The starting design was a helical minibinder of 85 residues, modelled with two helices lying against an Hpt domain-containing protein from Butyrivibrio.

The target's sequence was: MTIDSLRAFGANVDEGLERCMGMEDFYIEMIELGISDERFEDLGTCLQEENLDGAFEAVHALKGVIGNLSLTPLYETINELTEHLRSRDKMDYKPLYDKLISQRKAIQDLG

The binder began as: ESLEELKKKERQADDLWDLYSSLVHGHEPRVIKAVRRKSKDDGDDDDVDELEEEVREYFDKKFSRVEKRIDRLLDELDDEMEELQ

Predicted structure:
């Protein structure tokens, strides 16, 4: 995982590095920690169980983590999930969840 | 270096510390769980407690280095701000 590969993925690395005060190794380490967050799996479990309250709590927490890391593609997917779950919409969440997991895997495969 | 610029840098360092702390407190238990599962798959249960302790020490050292780096930045900013006031 490099700054160049993160930029090619679509991360706003200039914003992320500025937030990390220019420390590239620190920014990369925080990304690795953030994408390993257990709430990615908790969200999936909650959605499969139709527990929309739990799903909202998980995705809302992920929104904070991912937004602070400037991982724009993940953030956009998470934000879409967050707004549907805020309203407790009764819909098929699997396409959005699968997209989110695929995006996370794409970042994991950079490393 | 204006007082406003130093206050902005101090806010940046505080925000970075909050983010780092949030990530650290959530991550270590997940790594320990993965190590326990891999050790059982390899059939080496006798060393599981040693591996867990090594992972805890690894995270403690890694996060202590980052904590010291951020604390140093905050202390330097506080000193510079005191000199301006």
């Amino acid at each position: 995982m490099t700054i160049d590969s993160l930029r090619a993925f679509g991360a706003n690395v200039d914003e992320g590095l500025e937030r990390c005060m220019g420390m590239e190794d620190f920014y990369i380490e925080m990304i690795e920690l953030g994408i390993s967050d257990e709430r990615f799996e908790d969200l999936g479990t909650c959605l499969q169980e139709e527990n929309l309250d739990g799903a909202f709590e998980a995705v809302h927490a992920l929104k904070g983590v991912i937004g602070n890391l400037s991982l724009t593609p993940l953030y956009e997917t998470i934000n879409e999930l967050t707004e549907h779950l805020r309203s407790r919409d009764k819909m098929d969440y699997k396409p959005l969840y699968d997209k989110l997991i695929s995006q996370r895997k794409a970042i994991q495969d950079l490393g | 270096e204006s007082l406003e610029e130093l206050k902005k840098k101090e806010r940046q360092a505080d925000d970075l510390w909050d983010l780092y702390s949030s990530l650290v407190h959530g991550h270590e238990p997940r790594v320990i769980k993965a190590v326990r599962r891999k050790s059982k798959d390899d059939g080496d249960d006798d060393d599981v407690d040693e591996l867990e302790e090594e992972v805890r020490e690894y995270f403690d050292k890694k996060f202590s280095r980052v904590e010291k780096r951020i604390d140093r930045l905050l202390d330097e900013l506080d000193d510079e701000m005191e000199e301006l006031q």

The binder's first helix supplied most of the interface. Its Ala13, Leu16, Leu19, Tyr20, Leu23 and His27 covered a largely hydrophobic patch that included the target's Met21, Phe26, Met30 and Leu33. From the second helix, Val66 and Leu73 joined that patch, while Lys62 and Arg69 formed salt bridges with the target's Glu29 and Asp25. All structures and outcomes here were computed rather than measured, with each effect judged by comparing predicted interfaces. Every mutant was built on the best design so far, called the working design.

The first mutant combined Leu16Phe and Ile70Val, and it was predicted to bind worse. Leu16 had nestled against the target's Cys20, Phe26 and Met30, whereas Ile70 had no consistent contact. The mutant could not be placed reliably. A phenyl ring may have been too bulky at position 16, but the two swaps were not tested apart.

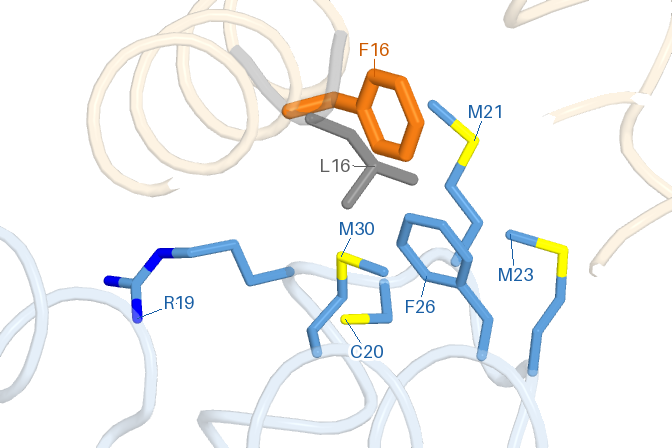
Leu16Phe is shown near the target's Cys20, Phe26 and Met30, with the old side chain in gray, the new one in orange and target residues in blue. In every panel, a dashed line is a polar contact in that particular model; only those that persist from model to model count as bonds in the text.

With His27Lys alone, the modelled interaction got weaker. The histidine had rested on the target's Leu33, and no dependable binding geometry emerged for the lysine. In this setting, a flexible, charged chain perhaps had too little support to replace the ring. The starting design stayed in place.

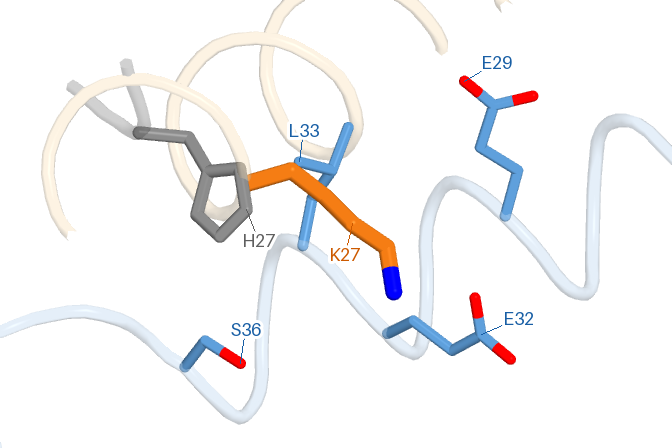
His27Lys is laid onto the earlier design's pose, near the target's Glu32, Leu33 and Ser36.

Ile70Leu, in the second helix, was predicted to be beneficial. Where isoleucine had made no lasting contact, leucine reached the target's Phe26, probably because moving the branch outward suited the approach to that ring. Elsewhere, the binder's Lys9 met the target's Met21, and its Gly26 and His27 gained hydrogen bonds to the target's backbone, although Leu16, Tyr20 and Lys62 each gave up some packing. This became the working design.

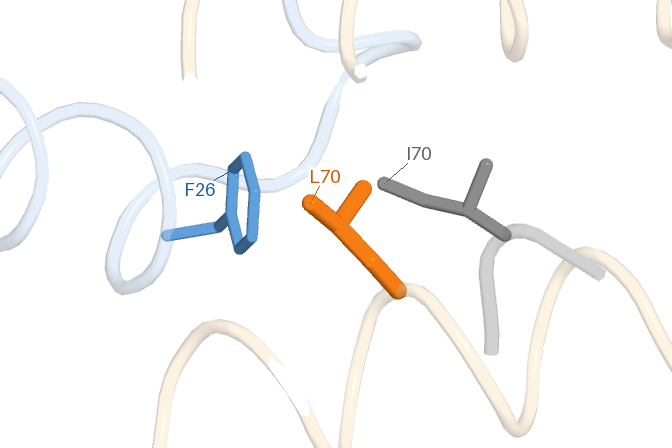
Ile70Leu is shown beside the target's Phe26.

The Leu16Ala mutant was expected to be a much weaker binder. Leu16 had been lying among the target's Cys20, Met21 and Phe26, and with alanine the complex became uncertain. A methyl group probably could not fill that hydrophobic space. As a lone swap, this tied the loss directly to position 16.

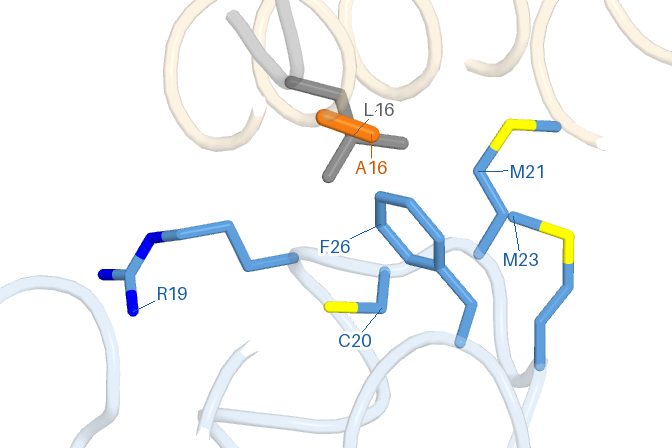
Leu16Ala is shown among the target's Cys20, Met21 and Phe26.

Leu16Arg, Tyr20Met and Arg30Tyr came together, and the modelled interaction got far weaker. No reliable arrangement was found. The swaps put a charge at the hydrophobic Leu16 site, removed a ring that had grazed the target's Met30, and took away a salt bridge to its Glu38. Burying arginine was a plausible cost, though it was not isolated.

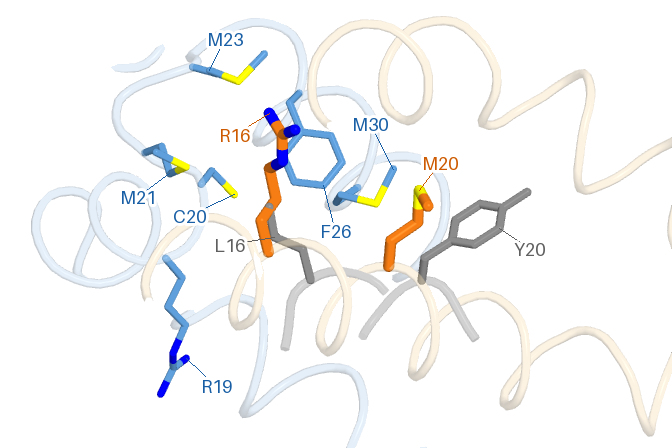
Leu16Arg and Tyr20Met appear with the target's Cys20, Met21, Phe26 and Met30.

Pairing Ala13Phe with His27Asn was predicted to be strongly deleterious. Ala13 had only brushed the target's Met21, while His27 had hydrogen-bonded to its Ser36 and the backbone of its Leu33. The new contacts could not be read with confidence. Phenylalanine may have crowded the interface, or asparagine may have fallen short of histidine's partners.

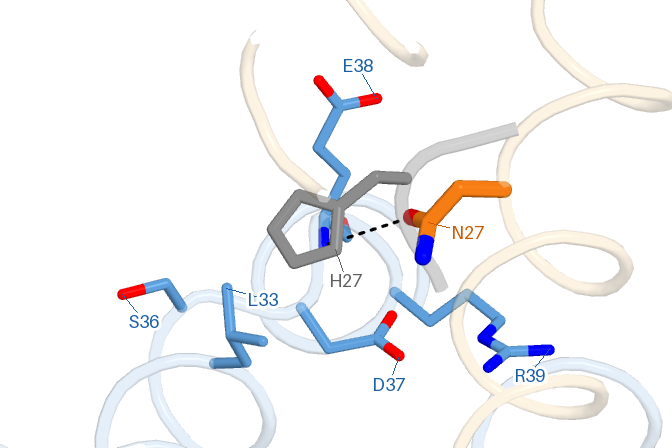
His27Asn is shown near the target's Leu33, Ser36 and Glu38.

Leu16Met, Leu23Tyr and Arg30Tyr made a far poorer predicted binder, with no settled position on the target. Both leucines had occupied the hydrophobic patch, Leu23 against the target's Met30 and Leu33, where a large ring with a hydroxyl might fit badly. The binder's Arg30 salt bridge was also removed, so the cause remained open.

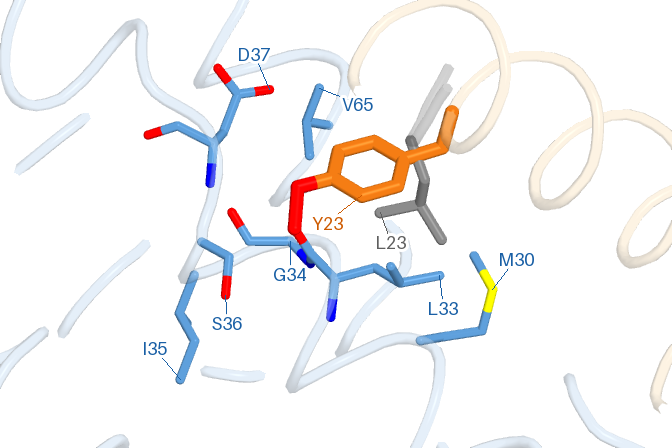
Leu23Tyr appears beside the target's Met30, Leu33 and Val65.

With Lys62Arg and Val66Lys, both in the second helix, the modelled interaction got stronger. Lys62 had only skimmed the target's Leu33, but arginine formed salt bridges with its Glu29 and Glu32. Lys66 kept valine's contact with the target's Phe26 and paired with its Asp25 and Glu29. Lysine likely suited this border by offering a hydrocarbon stem to the ring and a charged tip to the acids. The binder's Tyr20 also gained a hydrogen bond to Glu29, while its Gly26 and His27 lost theirs to the target. Both swaps were kept.

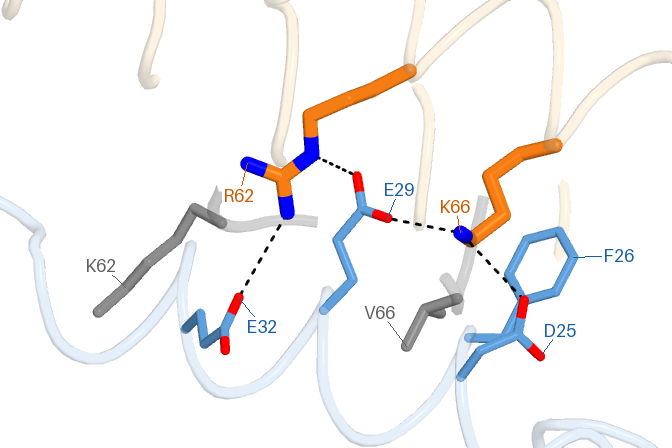
Val66Lys and Lys62Arg are shown with the target's Asp25, Phe26, Glu29 and Glu32, with the old binder laid onto the new pose.

A mutant carrying Lys9Gln, Ala13Ile and Leu16Val was predicted to bind much worse. Lys9 and Ala13 had both touched the target's Met21, with Leu16 against its Cys20, Phe26 and Met30. No trustworthy complex remained. Valine's shorter reach may have mattered, as may putting two beta-branched residues into a helix.

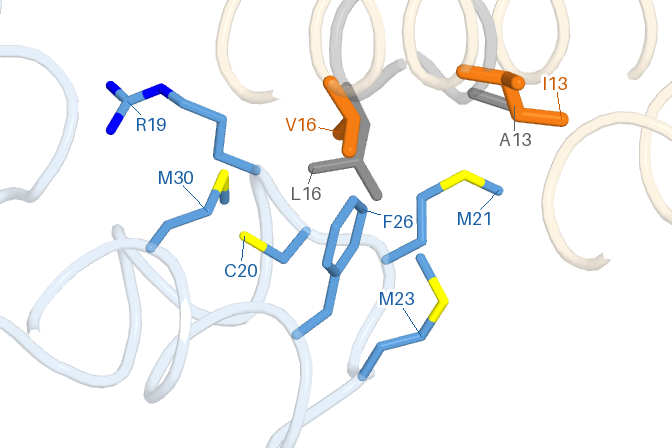
Leu16Val and Ala13Ile appear with the target's Cys20, Met21, Phe26 and Met30.

His27Met, Arg69His and Leu73Ile were together predicted to be highly deleterious. His27 had contacted the target's Leu33 and Ser36, Arg69 its Met23 and Asp25, and Leu73 its Met21. The mutant's placement was uncertain, and with changes spread so widely, the contacts could not single out a cause.

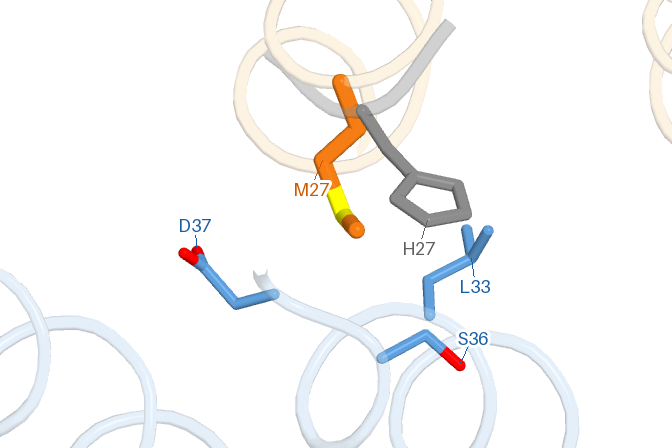
His27Met is shown beside the target's Leu33, Ser36 and Asp37.

Leu19Phe, Gly26Glu and Lys33Arg gave a better predicted binder. Phenylalanine retained leucine's contacts with the target's Met30 and Asn68 and extended to its Leu69. The binder's positions 26 and 33, previously without stable partners, now formed salt bridges with the target's Arg39 and Glu38, respectively. Fuller packing and charge pairing apparently outweighed bringing the new glutamate near the target's Asp37. All three swaps entered the working design.

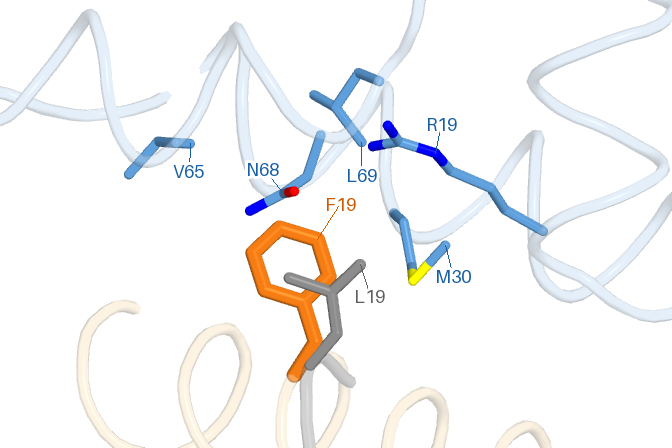
Leu19Phe appears among the target's Met30, Val65, Asn68 and Leu69.

When Tyr20Phe was combined with Lys61Arg, the modelled interaction got much weaker. Tyr20 had lain against the target's Phe26, Glu29 and Met30 and hydrogen-bonded to that glutamate, whereas Lys61 had no regular partner on the target. The mutant gave no clear binding geometry, but the missing hydroxyl was the likelier cause.

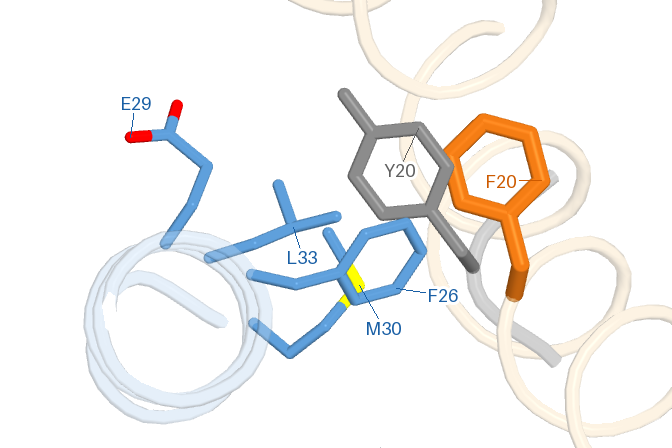
Tyr20Phe is shown with the target's Phe26, Glu29, Met30 and Leu33.

The mutant with Phe19Tyr and Leu23Val was expected to be a weaker binder. Tyr19 made a hydrogen bond to the backbone of the target's Val65 but lost contact with its Leu69. Val23 still touched the target's Met30 and Leu33, and contacts elsewhere shifted in both directions. The new hydrogen bond may not have repaid looser hydrophobic packing.

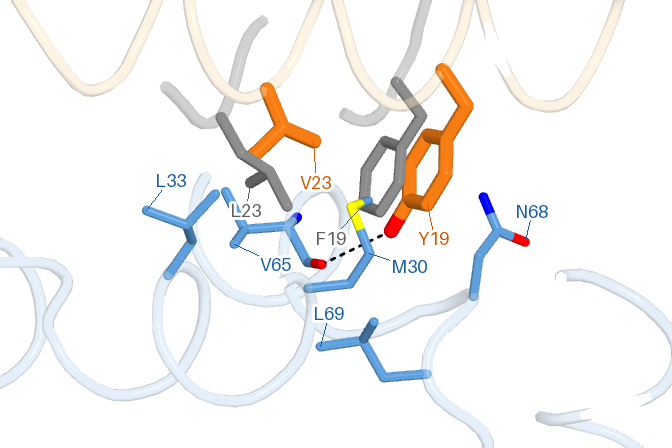
Phe19Tyr and Leu23Val appear with the target's Met30, Leu33, Val65 and Leu69.

Val24Leu, Arg30His and Lys66Met were jointly predicted to be deleterious. Leu24 made fuller contact with the target's Leu33, and His30 traded arginine's salt bridge with the target's Asp37 for a hydrogen bond to its Glu38. Met66 still lay against the target's Phe26 but could not pair with its Asp25 and Glu29. Lost charge pairing was a reasonable explanation, even though the binder's Arg65 picked up a salt bridge to Glu29.

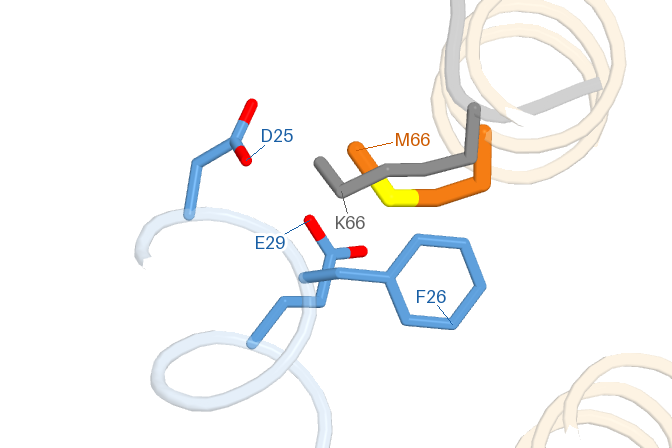
Lys66Met is shown beside the target's Asp25, Phe26 and Glu29.

Tyr20Phe on its own was predicted to bind far worse, and the binder could not be positioned with confidence. The only group removed was the hydroxyl that had bonded to the target's Glu29. That bond probably helped hold this working design in register, and Lys61Arg was not needed to explain the earlier loss.

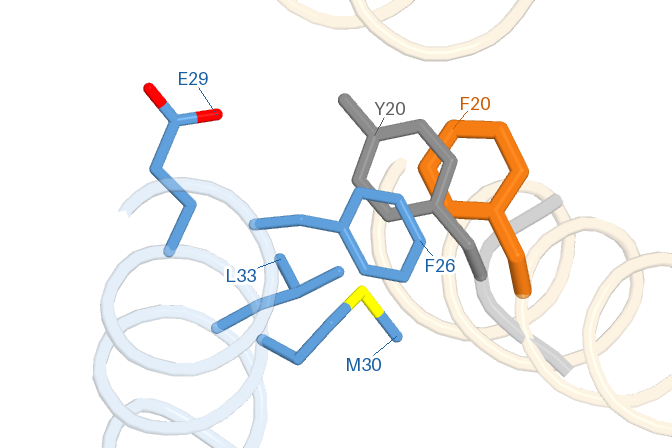
Tyr20Phe appears near the target's Phe26, Glu29 and Met30.

Tyr20Ser produced a much poorer predicted binder, also without a well-defined complex. Serine offered a hydroxyl, but on a side chain probably too short to reach the target's Glu29 or cover its Phe26 and Met30. The position seemed to need both the ring and its polar tip.

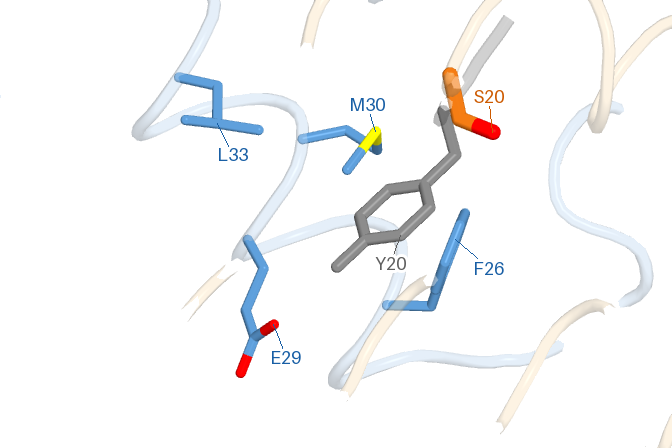
Tyr20Ser is shown with the target's Phe26, Glu29, Met30 and Leu33.

With Lys7Arg, Arg30Asn and Arg69Val, the design was expected to be a stronger binder. Position 7 had no consistent target contact either way. Arg30 had paired with the target's Asp37 but sat close to its Arg39; neutral asparagine avoided that like charge and hydrogen-bonded to the target's Glu38. Val69 scarcely reached the target's Met23, and the binder's positions 66 and 69 both lost salt bridges to Asp25. Relief of repulsion may have outweighed those losses, although no swap was isolated. All three were carried forward.

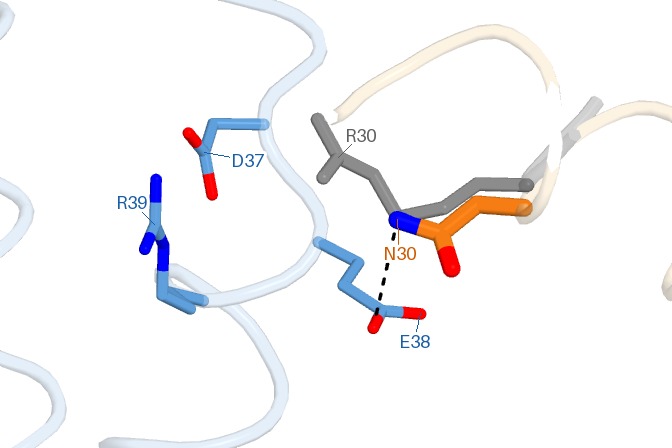
Arg30Asn appears beside the target's Asp37, Glu38 and Arg39.

The mutant combining His27Lys and Asn30Ser was predicted to bind better, and it became the working design. Lys27 preserved histidine's contact with the target's Leu33 and added hydrogen bonds to the side chain and backbone of its Ser36. Ser30 stayed against the target's Glu38 without asparagine's hydrogen bond. His27Lys had been predicted to be deleterious in the starting design, so context seemed to matter: perhaps lysine was easier to accommodate once the binder's Arg30, a helical turn away, was gone.

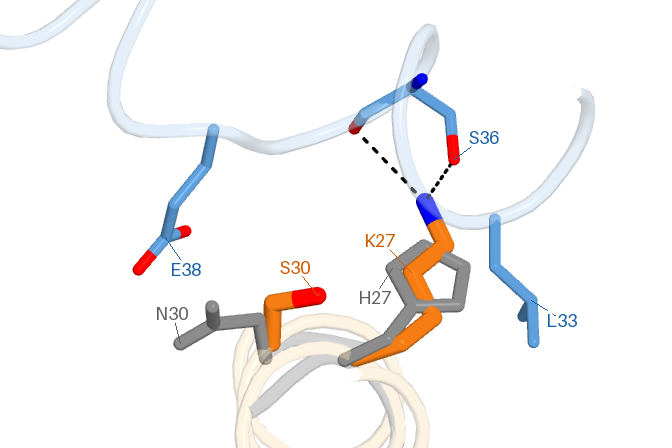
His27Lys and Asn30Ser are shown with the target's Leu33, Ser36 and Glu38.

Tyr20Phe together with Leu51Glu made the modelled interaction weaker. Here phenylalanine kept tyrosine's packing against the target's Phe26, Met30 and Leu33, but the hydrogen bond to its Glu29 disappeared. Position 51 had no stable target contact before or after. The result agreed with a role for the hydroxyl, though an indirect effect of Leu51Glu could not be excluded.

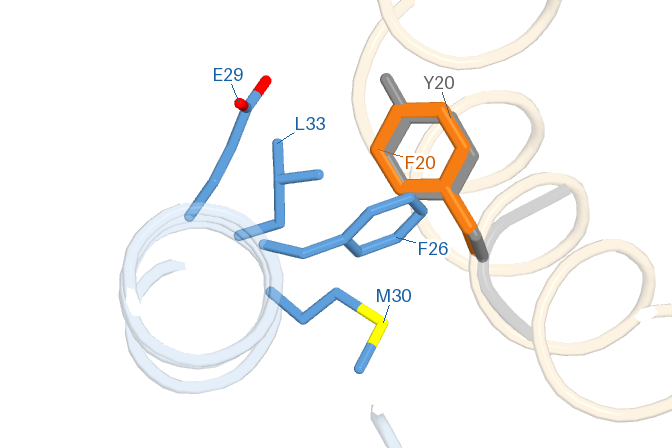
Tyr20Phe appears among the target's Phe26, Glu29, Met30 and Leu33.

The best design overall was therefore the one that had gained His27Lys and Asn30Ser. It also carried Lys7Arg, Leu19Phe, Gly26Glu, Lys33Arg, Lys62Arg, Val66Lys, Arg69Val and Ile70Leu. Its interface was modelled confidently, and it was predicted to bind far better than the start.

Its sequence was: ESLEELRKKERQADDLWDFYSSLVHEKEPSVIRAVRRKSKDDGDDDDVDELEEEVREYFDKRFSRKEKVLDRLLDELDDEMEELQ

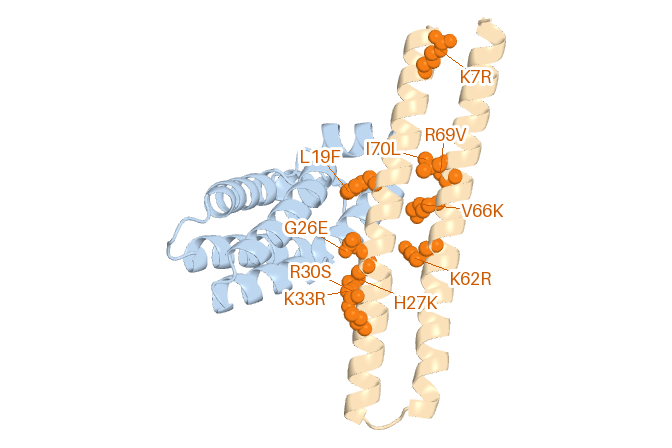
The whole final complex is shown with the target in pale blue, the binder in pale orange and the side chains that differ from the start as orange spheres.

What the predictions favored against this target was a closely fitted hydrophobic center with a complementary polar rim. The binder's Leu16, Phe19, Tyr20 and Leu23 carried that center, covering the target's Phe26, Met30 and Leu33 and reaching its Val65 and Leu69, with the binder's Leu70 supporting from the second helix. The clearest evidence, from single swaps, favored leucine at positions 16 and 70, and tyrosine at 20, where it could both pack and bond to the target's Glu29.

At the rim, where the gains came from combined swaps, the predictions favored long, positive side chains at binder positions 62 and 66 near the target's Glu29, an acid at 26 facing its Arg39, and arginine at 33 facing its Glu38. They also favored a small, neutral polar residue at 30, with lysine at 27 in that company. They argued against shrinking Leu16 or removing either the ring or the hydroxyl of Tyr20. More tentatively, they disfavored extra bulk or charge at 16, larger residues at 13, replacing Leu23, and taking the charge off Lys66.